# Side-chain changes at the interface between a minibinder and a phage envelope protein

The site on this bacterial phage envelope protein posed a problem of mixed chemistry. Its largely helical surface set leucine, isoleucine and alanine beside lysine and arginine, so a binder had to cover nonpolar patches while accommodating long, positively charged side chains.

Target sequence: MFTLQQIDELHARLGKAKTLALYVRSLHAIGVEHYESYVADGHSEYFGKDGYTIVSPPVHNPLVIADVSQPESFLQHLRRHELGETGYMDMSRGLAESGIEKWSVDAVGMTMTFYDMAGNAMLVNEIS

Starting binder, 89 residues: DEVDYKKVVKEVKKELGLDNAKAEVVDEDSVPSPKEIKGFKVEDINIYEFDLEHEGKVFEIYAVLFRGLDEDGNKVNILLLEIEEIEEN

All structures and binding outcomes described here were computational predictions, not experimental measurements. Each step altered the binder and was compared with the baseline, the best design up to that point.

## The sheet face

Step 1 introduced E24S/I45V/Y62A. Glu24 had no steady contact, Ile45 rested on target Gln6, and Tyr62 lay against target Lys18 and Thr19. The variant ranked far lower, with no reliable binding arrangement. Removing the tyrosine ring may have uncovered too much surface, although its effect was not isolated.

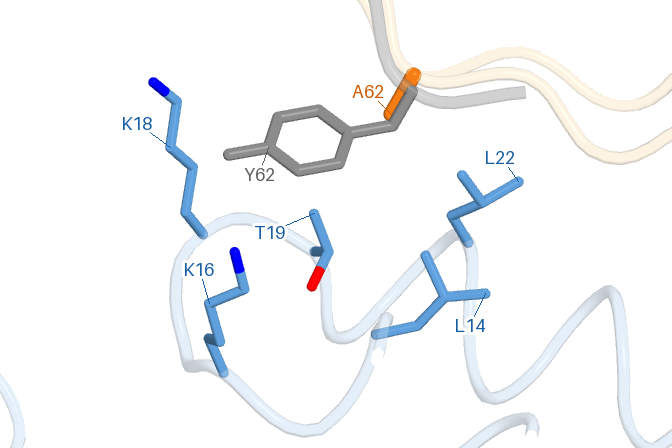
Y62A is shown near target Lys18 and Thr19, with the old side chain gray, the new one orange and target residues blue. Throughout, dashed lines are the polar contacts of just the one model drawn; the text goes by what most predictions agree on, which may be fewer bonds.

Step 2 made I47L/L81V. Ile47, on strand 2, lay across target Glu9, Leu10 and Arg13 and formed a backbone hydrogen bond with that arginine; Leu81 only grazed target Leu22. The pair underperformed severely in silico and could not be placed with confidence. Leucine branches differently from isoleucine and favors strands less, which may have spoiled a close fit.

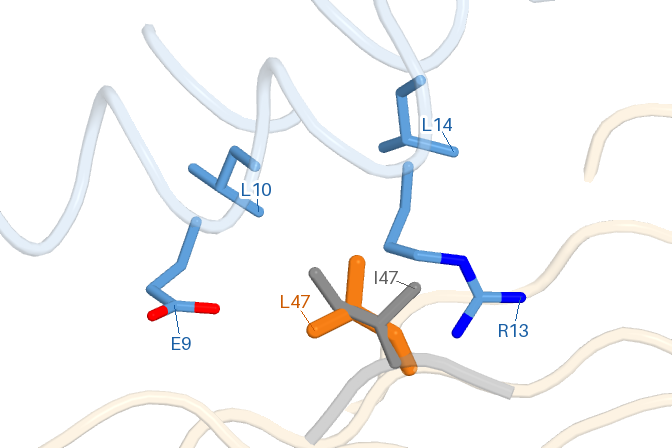
I47L is shown with target Glu9, Leu10, Arg13 and Leu14.

In step 3, K35H/E82F replaced a loop lysine with no lasting contact and a strand 4 glutamate lying on target Leu22. This design was expected to be a stronger binder, and it became the baseline. His35 stayed clear of the interface, while Phe82 covered target Lys18 and Leu22. Binder Tyr62 traded its contact with target Lys18 for a hydrogen bond to target Lys16. A ring probably suited the leucine and the lysine's hydrocarbon stem better than a carboxylate did.

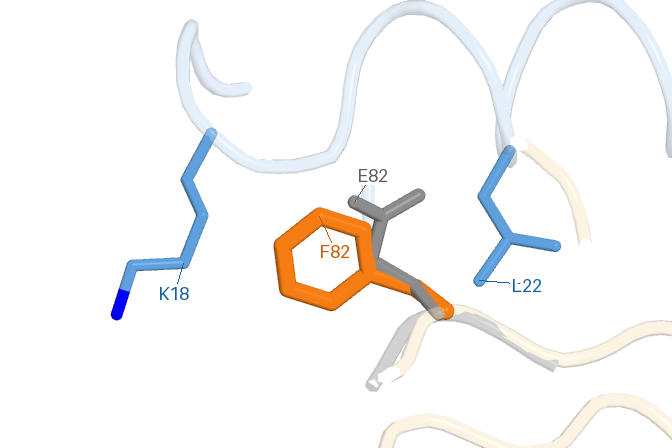
E82F is shown with target Lys18 and Leu22.

## The loop after strand 1 and its surroundings

Step 4, D4T/N20D/D29A, changed residues that made no steady contact with the target. It ranked lower. The binder shifted: Ala29 met target Arg13 and Asp27 paired with the same arginine, while Glu24 lost its salt bridge to target Arg25 and Val26 left target Ala21 and Leu22. The new contacts apparently did not repay those losses.

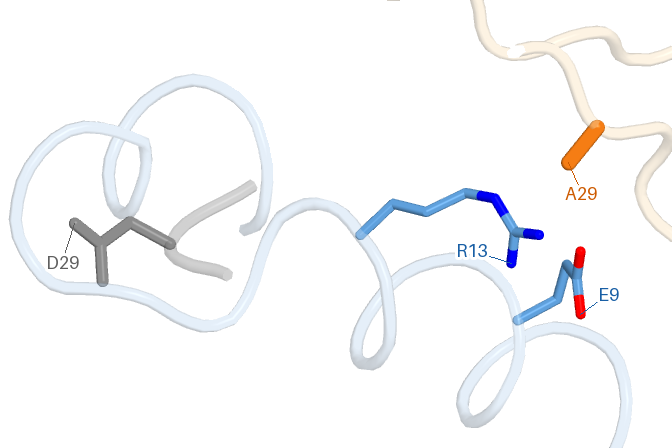
D29A is shown near target Glu9 and Arg13, with the old binder laid onto the new pose.

Step 5 combined D29A/K38E/E84R. Asp29 and Lys38 had no stable partners, and Glu84 lightly touched target Lys18. A much weaker binder was predicted. The binder again shifted, with the same losses at Glu24 and Val26. Glu38 paired with target Lys49, but Arg84 put a positive charge beside target Lys18, and repulsion plausibly added to the cost.

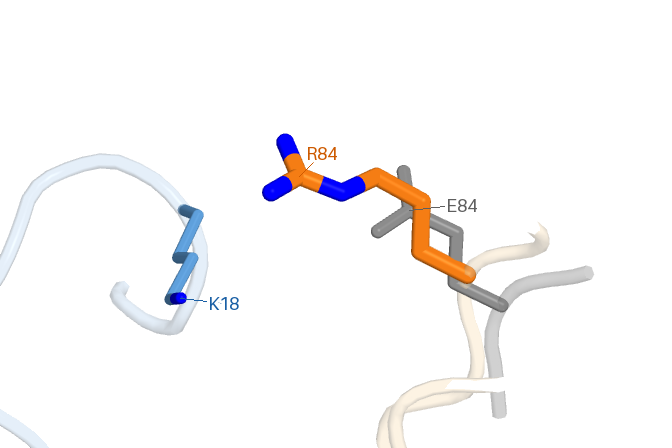
E84R is shown with target Lys18.

Step 6 tested V26T/F40L/F82Y. Val26 sat on target Ala21, Leu22 and Arg25, Phe40 had no steady contact, and Phe82 covered target Lys18 and Leu22. The ranking was essentially unchanged, and the baseline stayed. Tyr82 kept the ring's contacts, suggesting room for a hydroxyl. Thr26 disengaged and the Glu24 salt bridge disappeared, so neither interaction seemed essential.

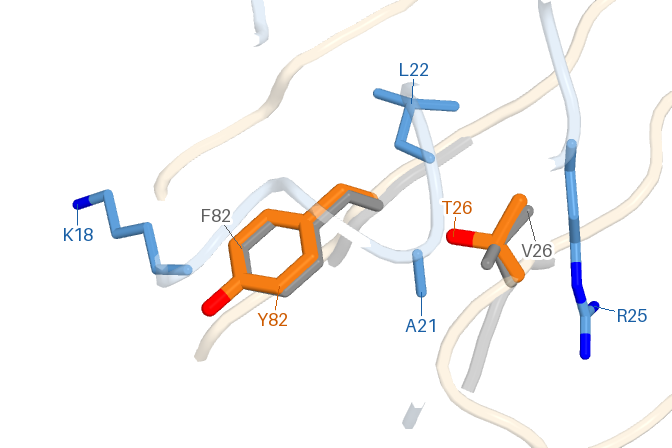
F82Y and V26T are shown with target Lys18, Ala21, Leu22 and Arg25.

Step 7 applied D29V/V31I to the loop, where Asp29 was free and Val31 touched target Met110. The variant ranked far below the baseline. In a shifted arrangement, Val29 met target Arg13, Ile31 met target Glu9, and Val26 left target Ala21 and Leu22. A nonpolar residue 29 may have made this alternative placement accessible.

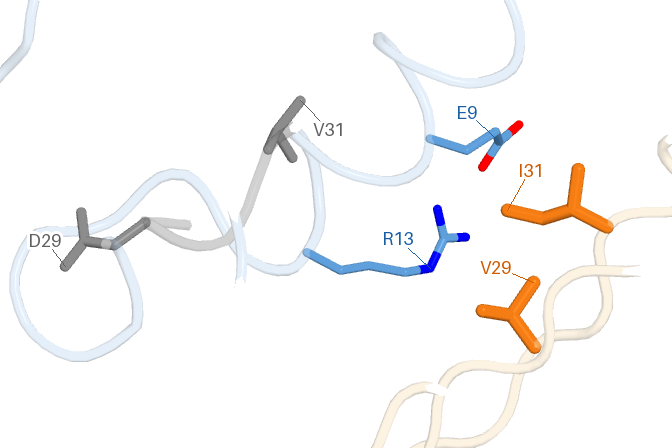
V31I and D29V are shown near target Glu9 and Arg13, with the old binder laid onto the new pose.

Step 8 brought together D4T/E24F/I37L. Thr4 replaced a helix aspartate that, like Ile37, had no steady contact, and Phe24 replaced the glutamate paired with target Arg25. The design outperformed the baseline in silico, and all three changes were carried forward. Leu37 reached target His28 and Val31 settled on target Arg25, while Thr4 and Phe24 made no lasting contact. Wider coverage of this target helix may have outweighed the lost salt bridge, but no single change could be credited.

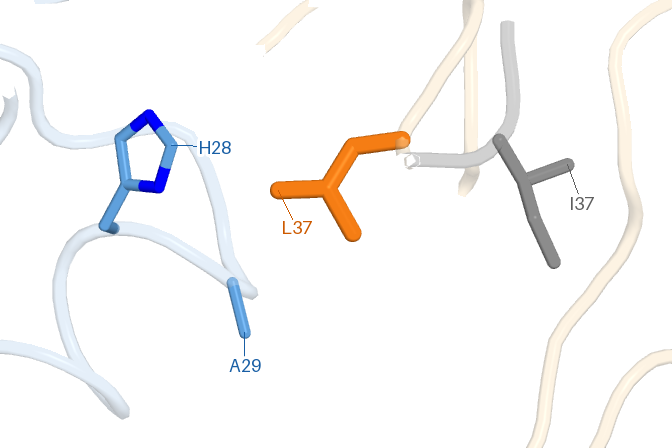
I37L is shown with target His28 and Ala29.

## The central strands and flanking loop

Step 9 introduced E49W/E60Y/F66A. Glu49 brushed target Arg13, Glu60 formed a salt bridge with target Lys18, and Phe66 covered target Ser26, Ala29 and Ile30. The variant was expected to bind far more weakly, and no dependable complex emerged. Loss of the Phe66 ring, loss of the charge pair or the bulk of tryptophan could each have contributed.

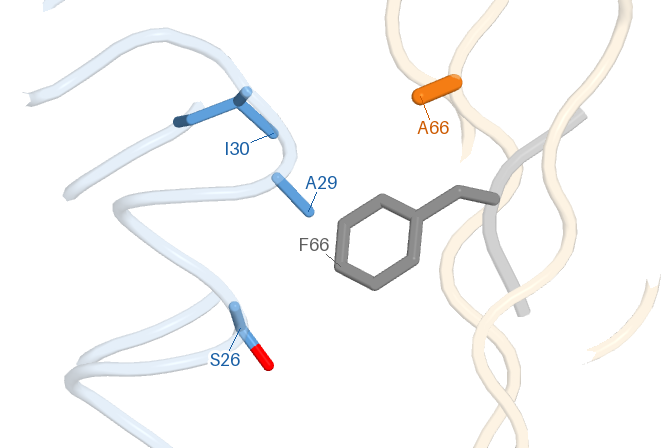
F66A is shown with target Ser26, Ala29 and Ile30.

In step 10, D29A/L37I/L81F altered the free Asp29, the Leu37 resting on target His28, and Leu81 at the fringe of target Leu22. It underperformed in silico. Ala29 made no steady contact this time, and Phe81 remained peripheral. Ile37 lost target His28, although binder Ser33 gained a hydrogen bond to it. Leucine's shape seemed to suit that spot better.

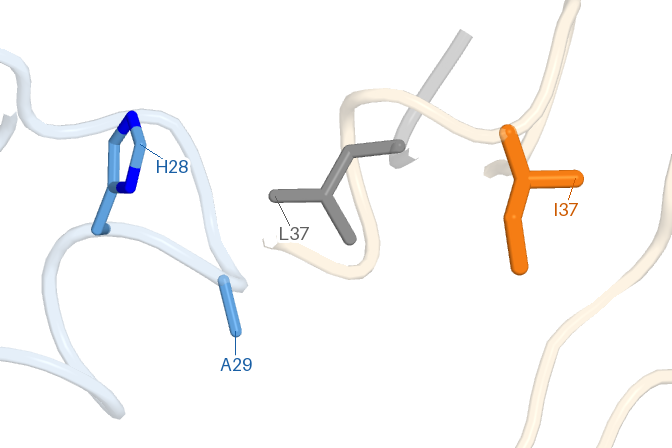
L37I is shown with target His28 and Ala29.

Step 11 made E49Y/V64A/F82L. Glu49 skimmed target Arg13, Val64 lay on target Leu22, and Phe82 spanned target Lys18 and Leu22. Predicted binding stayed about level, and the changes were not kept. Tyr49 made no steady contact and Ala64 only slight ones, while Leu82 covered target Thr19 and Leu22. Binder Tyr62 left target Lys16, but Ile47 and Phe66 gained target Leu14 and Leu10, respectively, perhaps in compensation. Position 82 apparently did not require an aromatic ring.

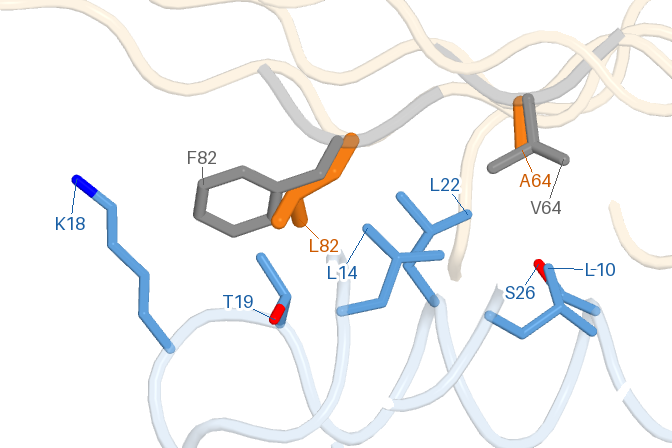
F82L and V64A are shown with target Leu10, Leu14, Lys18, Thr19, Leu22 and Ser26.

Step 12, I45V/L81I/F82Y, changed the residues on target Gln6, at the edge of target Leu22, and over target Lys18 and Leu22, respectively. It ranked alongside the baseline without replacing it. Val45 grazed target Leu10 and Ile30, Ile81 stayed marginal, and Tyr82 added target Thr19. Tolerance of I45V here made it a less likely cause of the step 1 result.

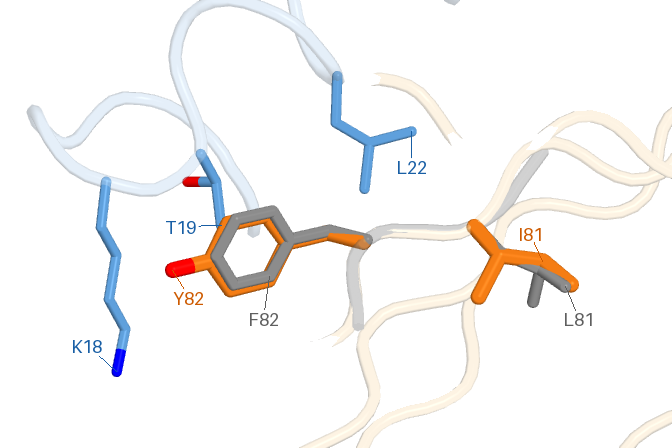
F82Y and L81I are shown with target Lys18, Thr19 and Leu22.

## Strands 2 to 4 and the neighboring loops

Step 13 tested K7E/V31K/Y62K. Lys7 had no steady contact, and Val31 lay on target Arg25. Tyr62 covered target Leu14, Lys16 and Thr19 and hydrogen-bonded to that lysine. The variant was expected to be a weaker binder. Lys62 retained only target Thr19, and Lys31 scarcely reached target Arg25. Both lysines probably covered less surface while bringing positive charge to an already basic region.

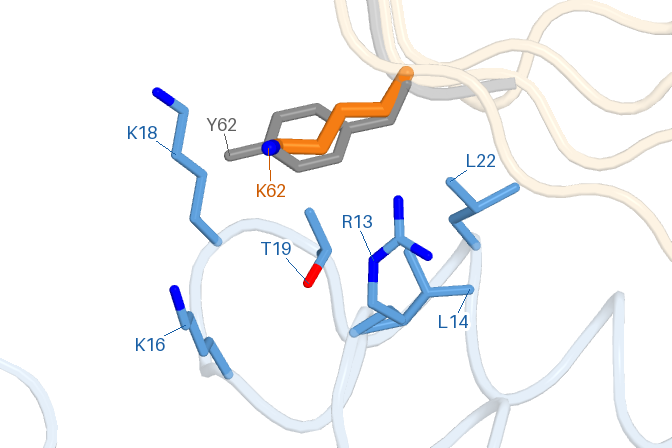
Y62K is shown with target residues including Leu14, Lys16 and Thr19.

Step 14 combined F40H/Y62G/E84L. Phe40 brushed target Ala29, Tyr62 sat on target Leu14, Lys16 and Thr19, and Glu84 paired with target Lys18. The design ranked lower. His40 and Leu84 made no steady contact, Gly62 only skirted target Leu22, and Leu37 left target His28. A new salt bridge from binder Glu49 to target Lys16 apparently could not replace the lost packing and charge pair.

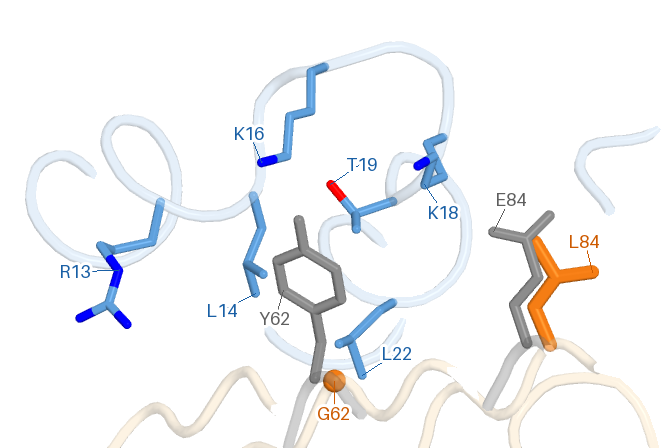
Y62G and E84L are shown with target residues including Leu14, Lys16, Lys18 and Thr19.

In step 15, P32L/L37M/L81R replaced a proline without steady contact, the leucine on target His28, and the leucine bordering target Leu22. It underperformed by a wide margin in silico. Met37 moved to target Ala29, and binder Val26, Val31 and Glu84 lost target Leu22, Arg25 and Lys18, respectively. Leu32 stayed free and Arg81 peripheral, so a looser loop or a disturbed fold may have acted indirectly.

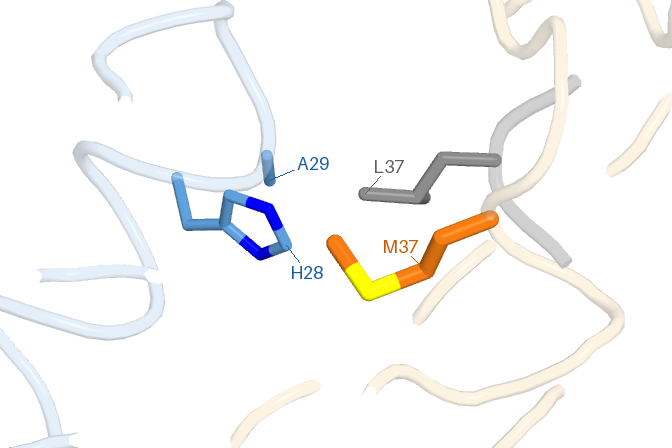
L37M is shown with target His28 and Ala29.

Step 16 introduced V31Q/I45P/Y62R, replacing the side chains on target Arg25, on target Gln6, and on the target patch around Lys16, respectively. The variant ranked far lower, and its placement was uncertain. Proline lacks the backbone NH used in sheet pairing and may have distorted strand 2, while arginine would have faced the target's lysines.

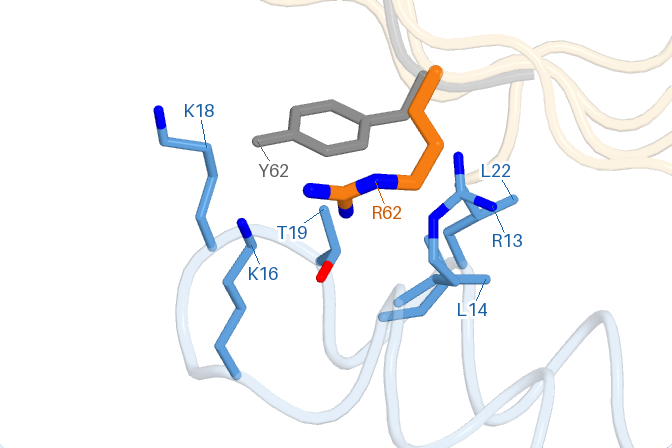
Y62R is shown near target Leu14, Lys16, Lys18 and Thr19, with the variant laid onto the earlier design's pose.

Step 17, K38E/N77D, changed a loop lysine and a strand 4 asparagine, neither in steady contact. Expected binding hardly moved, and the baseline was retained. Asp77 stayed free, while Glu38 formed a salt bridge with target Lys49. Such a peripheral pair may have gained little over contact with water.

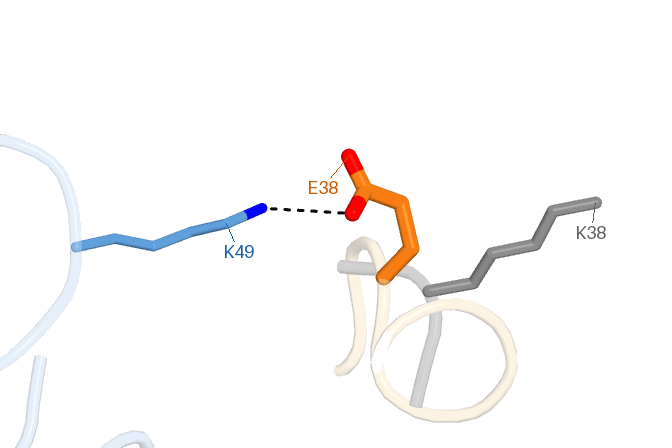
K38E is shown with target Lys49.

Step 18 made I47D/L81I. Ile47 spanned target Glu9, Leu10 and Arg13, and Leu81 barely reached target Leu22. The result was expected to be a much weaker binder. Asp47 formed a salt bridge with target Arg13 but lost the other packing and the backbone hydrogen bond. Since L81I was tolerated in step 12, I47D was the likely cause, a charge pair being a poor substitute for isoleucine's fit.

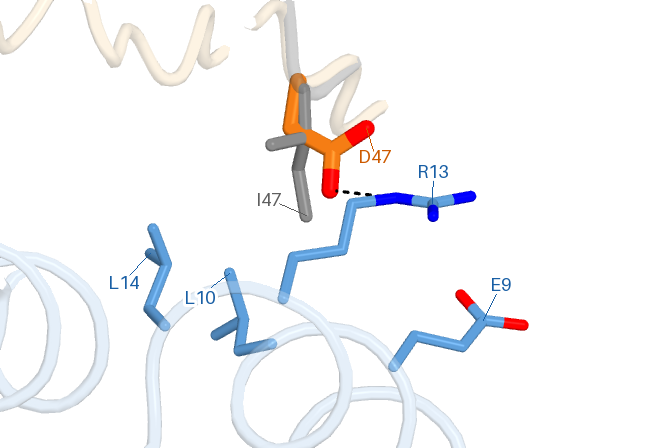
I47D is shown with target Glu9, Leu10, Arg13 and Leu14.

## What the predictions favored

The best design came from step 8 and carried D4T/E24F/K35H/I37L/E82F. It ranked far higher than the start, with a confidently modelled interface.

Final binder: DEVTYKKVVKEVKKELGLDNAKAFVVDEDSVPSPHELKGFKVEDINIYEFDLEHEGKVFEIYAVLFRGLDEDGNKVNILLLFIEEIEEN

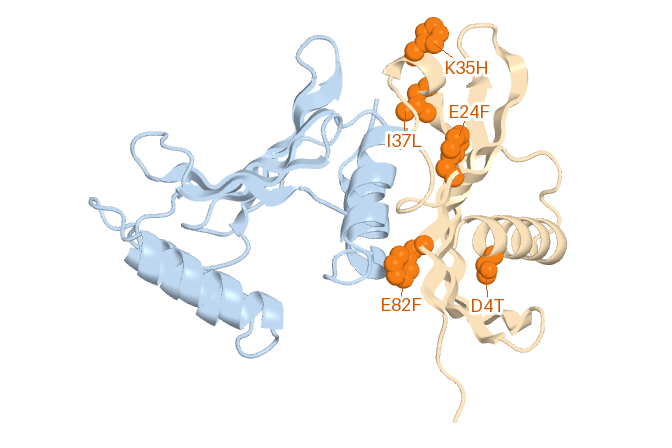
The final complex is shown with the target pale blue, the binder pale orange and side chains differing from the start as orange spheres.

The predictions favored a largely nonpolar sheet face, although changes came in groups and individual roles were inferred. At its core were binder Ile47 on target Glu9, Leu10 and Arg13, Tyr62 on target Leu14, Lys16 and Thr19, and Phe66 on target Ser26, Ala29 and Ile30. Over target Leu22, binder position 82 suited phenylalanine, tyrosine or leucine, and positions 45 and 64 tolerated smaller nonpolar residues. At the rim, the preferred design placed Leu37 on target His28, Val31 on target Arg25, and Glu60 and Glu84 beside target Lys18.

The predictions disfavored variants that replaced Ile47, removed the ring at binder position 62 or 66, put proline in strand 2, made position 29 nonpolar, or set positive charges beside the target's lysines and arginines. Added salt bridges brought no evident predicted gain and did not make up for lost packing.